How do you grip a protein surface where charged side chains sit right beside oily ones? This site on a winged helix-turn-helix domain-containing protein from Microbacterium lacticum mixes arginines and acids with leucines and alanines, and our binder is a nanobody. Every structure and binding verdict here is computed, and none is measured.

Target: PGGADGARDADPQPAPVAVLPSATPSRLSGNAGLVVDRATHSVTIDGHPVLLTRTEFELLATLLEAAPEVRSKAHLAGALRSGHGGGRSLVSDADERAIETHMTNLRRKLGDSVAEPRFIETLRAVGYRAIVPGGTPSTSTL

Starting nanobody: QVQLVESGGGLVQVGGSLRLSCVVSGSDISYADLGWYRQAPGKRREMVADIYGFGRTNYAGSVKGRFTISRDNAKKTSYLQMNNVKPEDTGVYYCRLEDLDDYWGQGTQVTVSS

The two are predicted to dock like this:
């Protein structure tokens, strides 16, 4: 169930790379000072707390965990549903519209903008993606 | 105006069962997050169970396997089925609704007696 669903939450990744063992999945860093911590269910921007609903929190955390991959509305709805053997037939148009509403509210609470996103990017007709630091995004675009 | 009213609390014997209900008025609860929290005397209010608008559930470790949260969106109601209750389950149980804002009920007392 819930936030403890992950055998992955109990599977910290030993870092073969670094002596910085704090790279557990519970703490997620986004762009522009955004930090999401699953262990404490907290969100901060430059250390300042942001109050999110449980669904908004999960959406944000899911996007950060997937970055830089895009997640469709259907994928996000399915992830929030957490069903055994769920298929695409379990995600309705109403589910997708609810995702849009939650994303709009999430952006508002983060102080984000669709036109000039700092934290969450919308890819029209595709889905959503968290913006993460240090990615050399779009090395081939301008 | 959004209001949450809990019911179903009372006295229950150790090992017994109890079902709490929370009726929401003034809002459509489809896709809103619902939850149950409890507070024992002298302790902080703690999460017992959550159910997201899309149906995913979470439970405190102390109640997992014994309690079940569910919802009936048509009746605007959240339920907490408490099975195999223990003395440490005694406390005031609060319903929580999160949509645009955060709403709490007034609480219902559950007392587990031996």
């Amino acid at each position: 169930p819930g936030g403890a669903d992950g055998a992955r939450d109990a599977d910290p990744q030993p870092a073969p790379v670094a002596v910085l063992p704090s790279a557990t999945p519970s703490r997620l860093s986004g762009n522009a000072g955004l930090v999401v911590d699953r262990a404490t269910h907290s969100v901060t921007i430059d250390g300042h707390p942001v109050l999110l609903t449980r669904t908004e929190f999960e959406l944000l955390a899911t996007l950060l965990e997937a970055a830089p991959e895009v997640r469709s509305k259907a994928h996000l709805a399915g992830a929030l549903r957490s069903g055994h053997g769920g298929g695409r037939s379990l995600v309705s148009d109403a589910d997708e519209r609810a995702i849009e509403t939650h994303m709009t509210n999430l952006r508002r609470k983060l102080g984000d903008s669709v036109a000039e996103p700092r934290f969450i990017e919308t890819l029209r007709a595709v889905g959503y993606r968290a913006i993460v630091p240090g990615g050399t995004p779009s090395t081939s675009t301008l | 105006q959004v209001q949450l009213v809990e019911s179903g609390g009372g006295l229950v014997q150790v090992g017994g069962s109890l079902r709490l209900s929370c009726v929401v008025s003034g809002s459509d609860i489809s896709y809103a997050d619902l939850g149950w929290y409890r507070q024992a005397p002298g302790k902080r209010r703690e999460m017992v169970a959550d159910i997201y608008g899309f149906g995913r559930t979470n439970y405190a470790g102390s109640v997992k396997g014994r309690f079940t949260i569910s919802r009936d969106n048509a009746k605007k109601t959240s339920y907490l089925q408490m099975n195999n209750v223990k003395p440490e389950d005694t406390g005031v149980y609060y319903c929580r609704l999160e949509d645009l804002d955060d709403y709490w009920g007034q609480g219902t007392q559950v007392t587990v007696s031996s």

Numbering runs sequentially along each chain, not by an antibody scheme. Substitutions are always in the nanobody, each tried on the best sequence so far, the working design.

Q: Is binding lost with L100D?

A: No, it is predicted to improve. In CDR3, leucine rests against target N105. Aspartate keeps that contact and adds salt bridges to target R108 and K109, which probably outweigh the nearby negative charge of target E56. This becomes the working design.

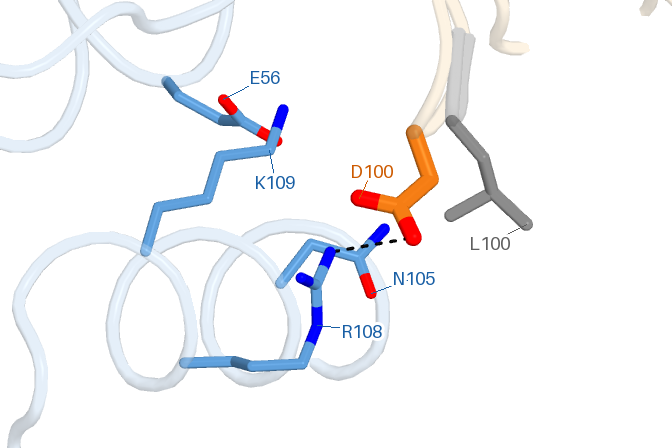
L100D beside target E56, N105, R108 and K109, with the old side chain gray, the new one orange and target residues blue. Each close-up shows one of several predicted models, with close polar atoms joined by dashes; the description keeps to bonds found in a majority of the models.

Q: Could N58V with D101S weaken the interaction?

A: Unlikely; the computed binding stays similar. N58 in CDR2 only grazes target R54, and valine loses even that. Position 101 in CDR3 has no lasting contact either way. Neither substitution is kept.

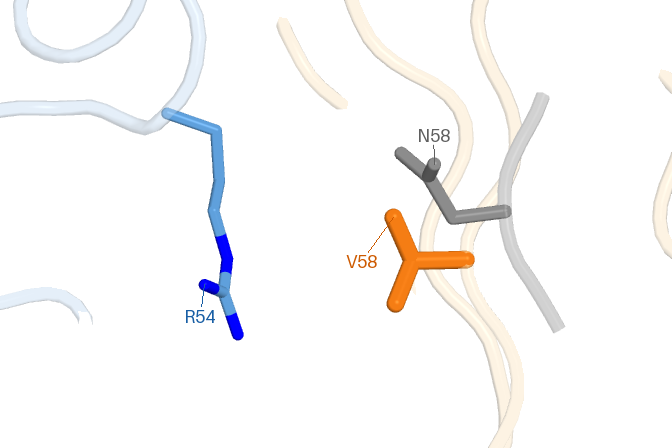
N58V near target R54.

Q: Are E98M, D99E and D101S together positive, negative or null for affinity?

A: Negative, the prediction says. In CDR3, position 98 still lies against target T53, 99 remains peripheral and 101 stays clear. Nanobody Y52 loses contact with target E58 and L80, but no single substitution can be blamed. We drop all three.

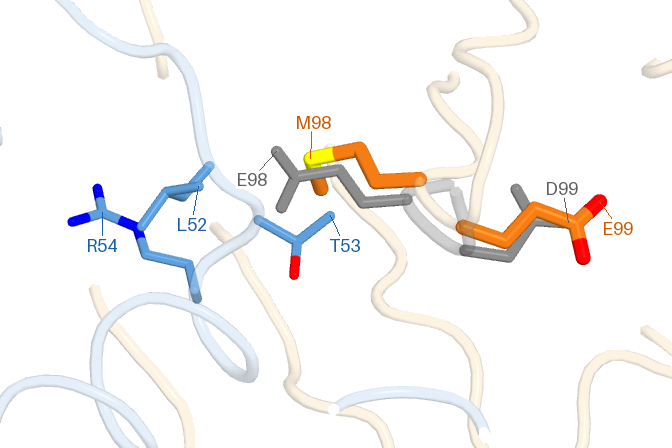
E98M and D99E with target L52, T53 and R54.

Q: If I introduce E98M alone, does binding go down?

A: Yes, predicted binding drops. Methionine touches target T53 as glutamate does, but the pose shifts, and nanobody Y52 and R56 lose contacts with target L80 and A79, respectively. Giving up an acid near target R54 may also cost something. Glutamate stays.

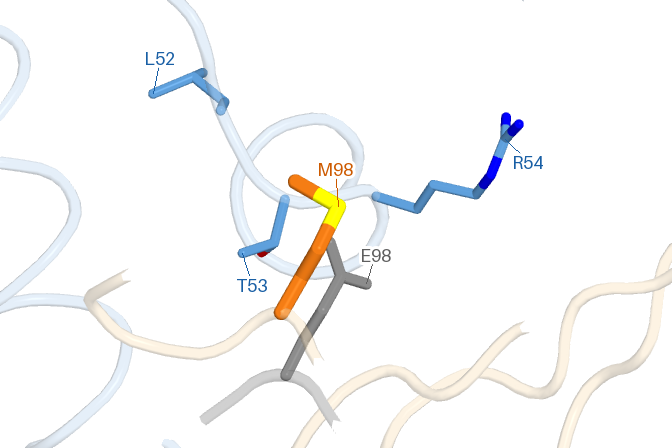
E98M with target L52, T53 and R54.

Q: Do N58V, E98M and D102M together hurt binding?

A: No, they are predicted to help. The nanobody settles differently, and M98 reaches beyond target T53 to L51 and L52, a fitting patch for an oily side chain. M102 in CDR3, previously out of contact, brushes target L51, while V58 stays marginal. Nanobody Y31 trades target A94 and D95 for T101 and H102. Since E98M alone is unfavorable, the gain seems to depend on its companions. All three enter the working design.

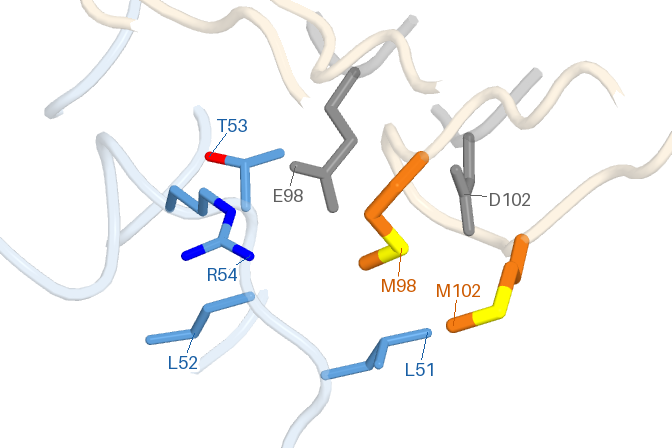
E98M and D102M with target L51, L52, T53 and R54.

Q: Does Y52R with V58I strengthen or weaken the complex?

A: It weakens it sharply in the model, leaving no reliable pose to inspect. Y52 in CDR2 lies against target R54 and T55, while V58 hardly reaches R54. Arginine beside arginine could repel, though the pair is not separated. Both are discarded.

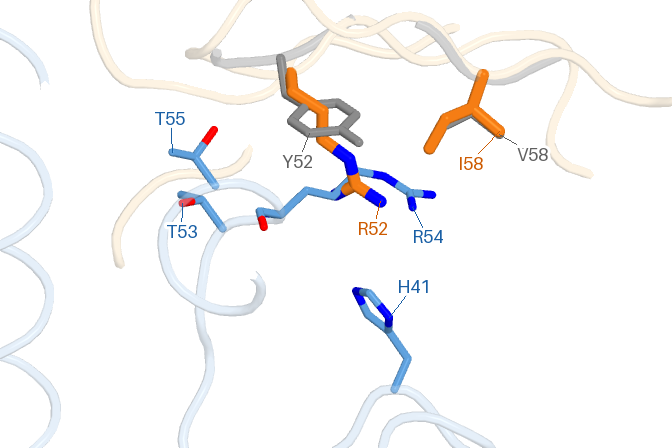
Y52R and V58I laid onto the earlier pose, with target H41, T53, R54 and T55.

Q: Is binding lost with F54L and D100P?

A: Yes, predicted binding declines steeply. F54 in CDR2 nestles among target A77, L80, R81, D95, A98 and I99; in a shifted pose, the smaller leucine reaches only A77, L80 and D95. Uncharged proline gives up the salt bridges to target R108 and K109. Either loss could matter, and neither substitution stays.

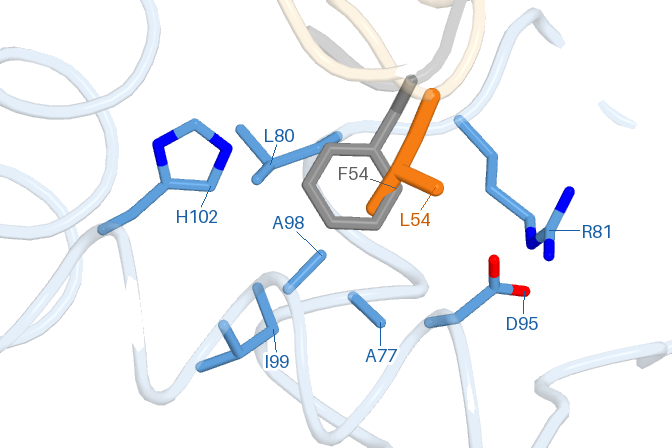
F54L among target A77, L80, R81, D95, A98, I99 and H102.

Q: Could Y31I weaken the interaction?

A: Yes, the model expects it to weaken greatly. Y31 in CDR1 spans target A98, T101 and H102. Isoleucine keeps T101 and H102 but misses A98, suggesting that this helix face suits a long, flat ring. Tyrosine stays.

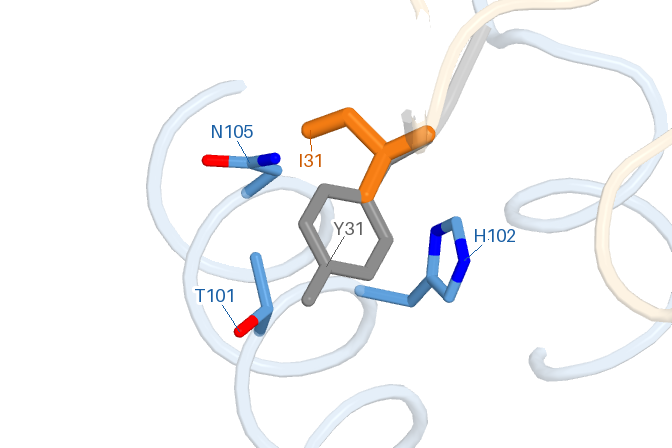
Y31I with target T101, H102 and N105, the old binder laid onto the new pose.

Q: How does Y52F with D100E rate for affinity?

A: Strongly negative, by prediction, with no trustworthy pose. Position 52 loses its hydroxyl beside target R54 and T55, and the acid that pairs with target R108 and K109 grows longer. Both substitutions look mild, and we cannot tell which matters. Neither is kept.

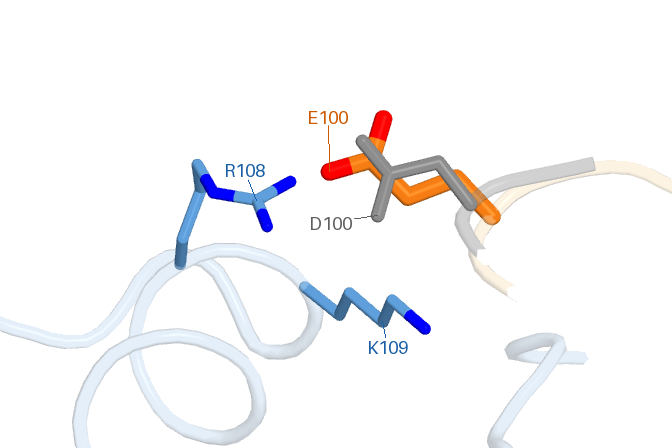
D100E laid onto the earlier pose, with target R108 and K109.

Q: If I introduce D33T, does binding go down?

A: Yes, computed binding plunges, and no convincing pose emerges. D33 in CDR1 sits against target T53 and R54 and hydrogen-bonds to the R54 backbone. Neutral, branched threonine probably cannot reproduce that fit, so aspartate stays.

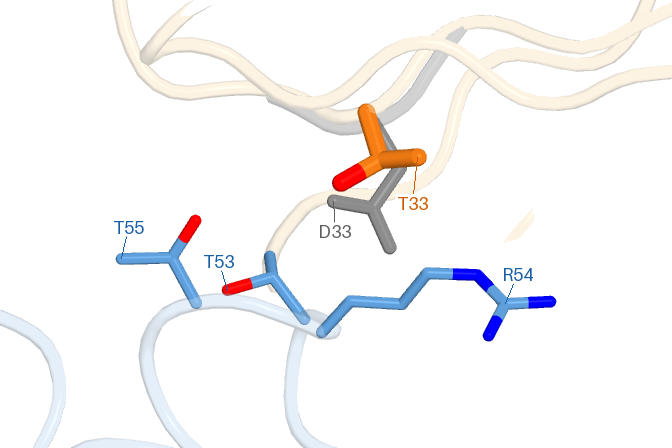
D33T laid onto the earlier pose, with target T53, R54 and T55.

Q: Do Y52N, F54W and R56S hurt binding?

A: Yes, the model says they do. In CDR2, N52 leaves target R54 and T55 to hydrogen-bond to the L80 backbone. W54 gains target H102 and a hydrogen bond to D95 but loses A77. S56 swaps arginine's contacts with target L80 and G83 for a backbone hydrogen bond to R54. The new bonds apparently fail to repay the lost packing, and the working design stands.

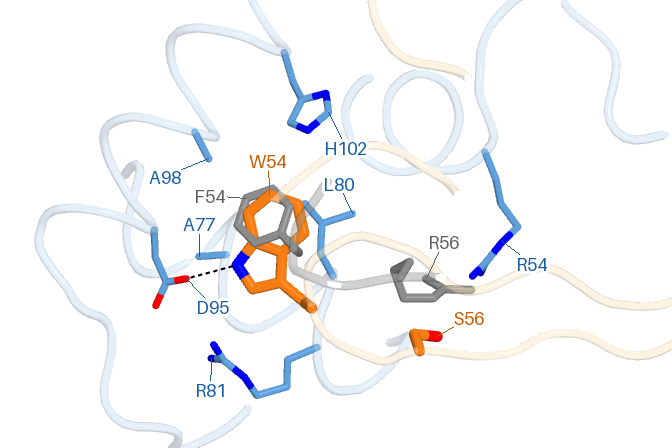
F54W and R56S with target R54, A77, L80, R81, D95, A98 and H102.

Q: Does F54W with R56V strengthen or weaken the complex?

A: It is predicted to weaken it greatly. Tryptophan touches only target T55 and L80, perhaps fitting phenylalanine's pocket poorly. Valine loses arginine's hold on target L80 and G83, and nanobody G53 loses its backbone hydrogen bond to target T55. We keep neither.

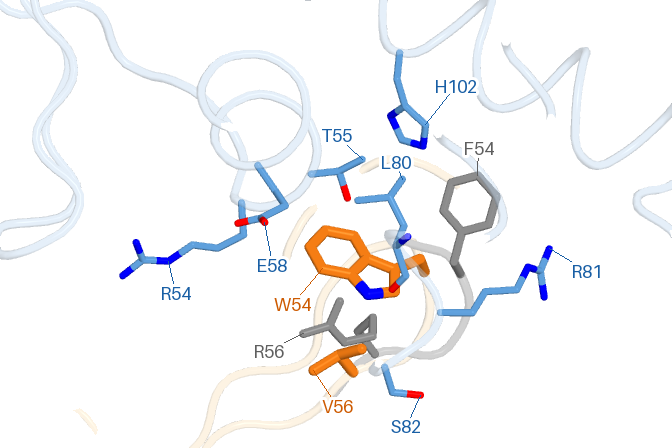
F54W and R56V with target R54, T55, E58, L80, R81, S82 and H102.

Q: Is binding lost with Y31A and G53Y?

A: Yes, predicted binding falls heavily, without a dependable pose. Alanine removes the ring lying on target A98, T101 and H102. Tyrosine may crowd the spot in CDR2 where glycine's backbone meets target T55. Either could be responsible, and both are dropped.

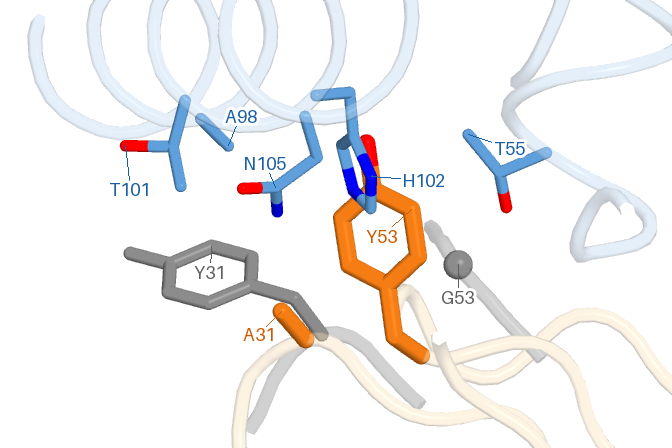
Y31A and G53Y laid onto the earlier pose, with target T55, A98, T101, H102 and N105.

Q: Could Y52E weaken the interaction?

A: Yes, the prediction is weaker. Glutamate still touches target R54 but forms no salt bridge, and both tyrosine's contact with target T55 and nanobody G53's bond to it disappear. Shape seems to matter more here than opposite charge. Tyrosine stays.

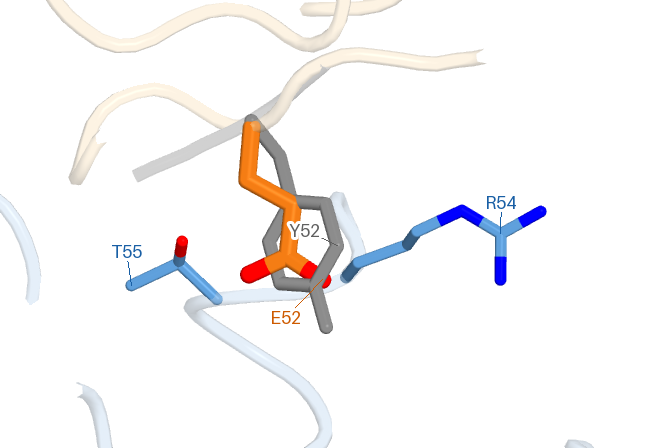
Y52E with target R54 and T55, the old binder laid onto the new pose.

Q: Is R56E with M98F positive, negative or null for affinity?

A: Positive, according to the model. F98 covers target L51, L52 and T53 as methionine does, perhaps more snugly. E56 gives up target L80 and G83 and only skims R54, though its charge may suit that arginine. Nanobody F54 gains target H102. The contacts do not show which substitution helps, and both are kept.

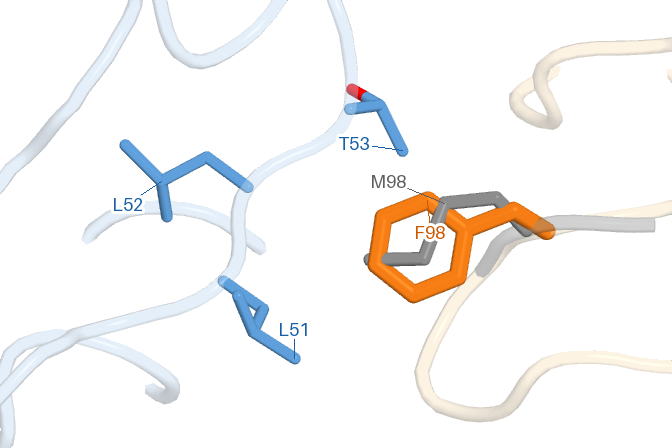
M98F with target L51, L52 and T53.

That last design is the best overall. It carries R56E, N58V, E98F, L100D and D102M, and is predicted to bind far better than the start, with a confidently modelled interface.

Final nanobody: QVQLVESGGGLVQVGGSLRLSCVVSGSDISYADLGWYRQAPGKRREMVADIYGFGETVYAGSVKGRFTISRDNAKKTSYLQMNNVKPEDTGVYYCRLFDDDMYWGQGTQVTVSS

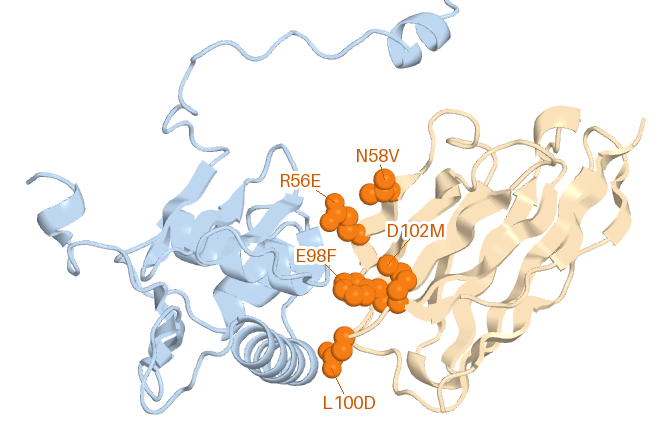
The final complex, with the target pale blue, the nanobody pale orange and side chains that differ from the start as orange spheres.

For this target, the predictions favor aromatic rings anchored by well-placed aspartates. Keep nanobody Y31 across target A98, T101 and H102, Y52 against target R54, and F54 in the pocket around target L80 and I99. A hydrophobic residue at 98 suits target L51 and L52, though its benefit appears only alongside other substitutions. Nanobody D33 and G53 hydrogen-bond to target R54 and T55, respectively, and D100 pairs with target R108 and K109.

The predictions argue against isoleucine at 31, threonine at 33 and glutamate at 52. They also disfavor resizing F54, enlarging G53 or replacing D100, although those changes are only tested in combination.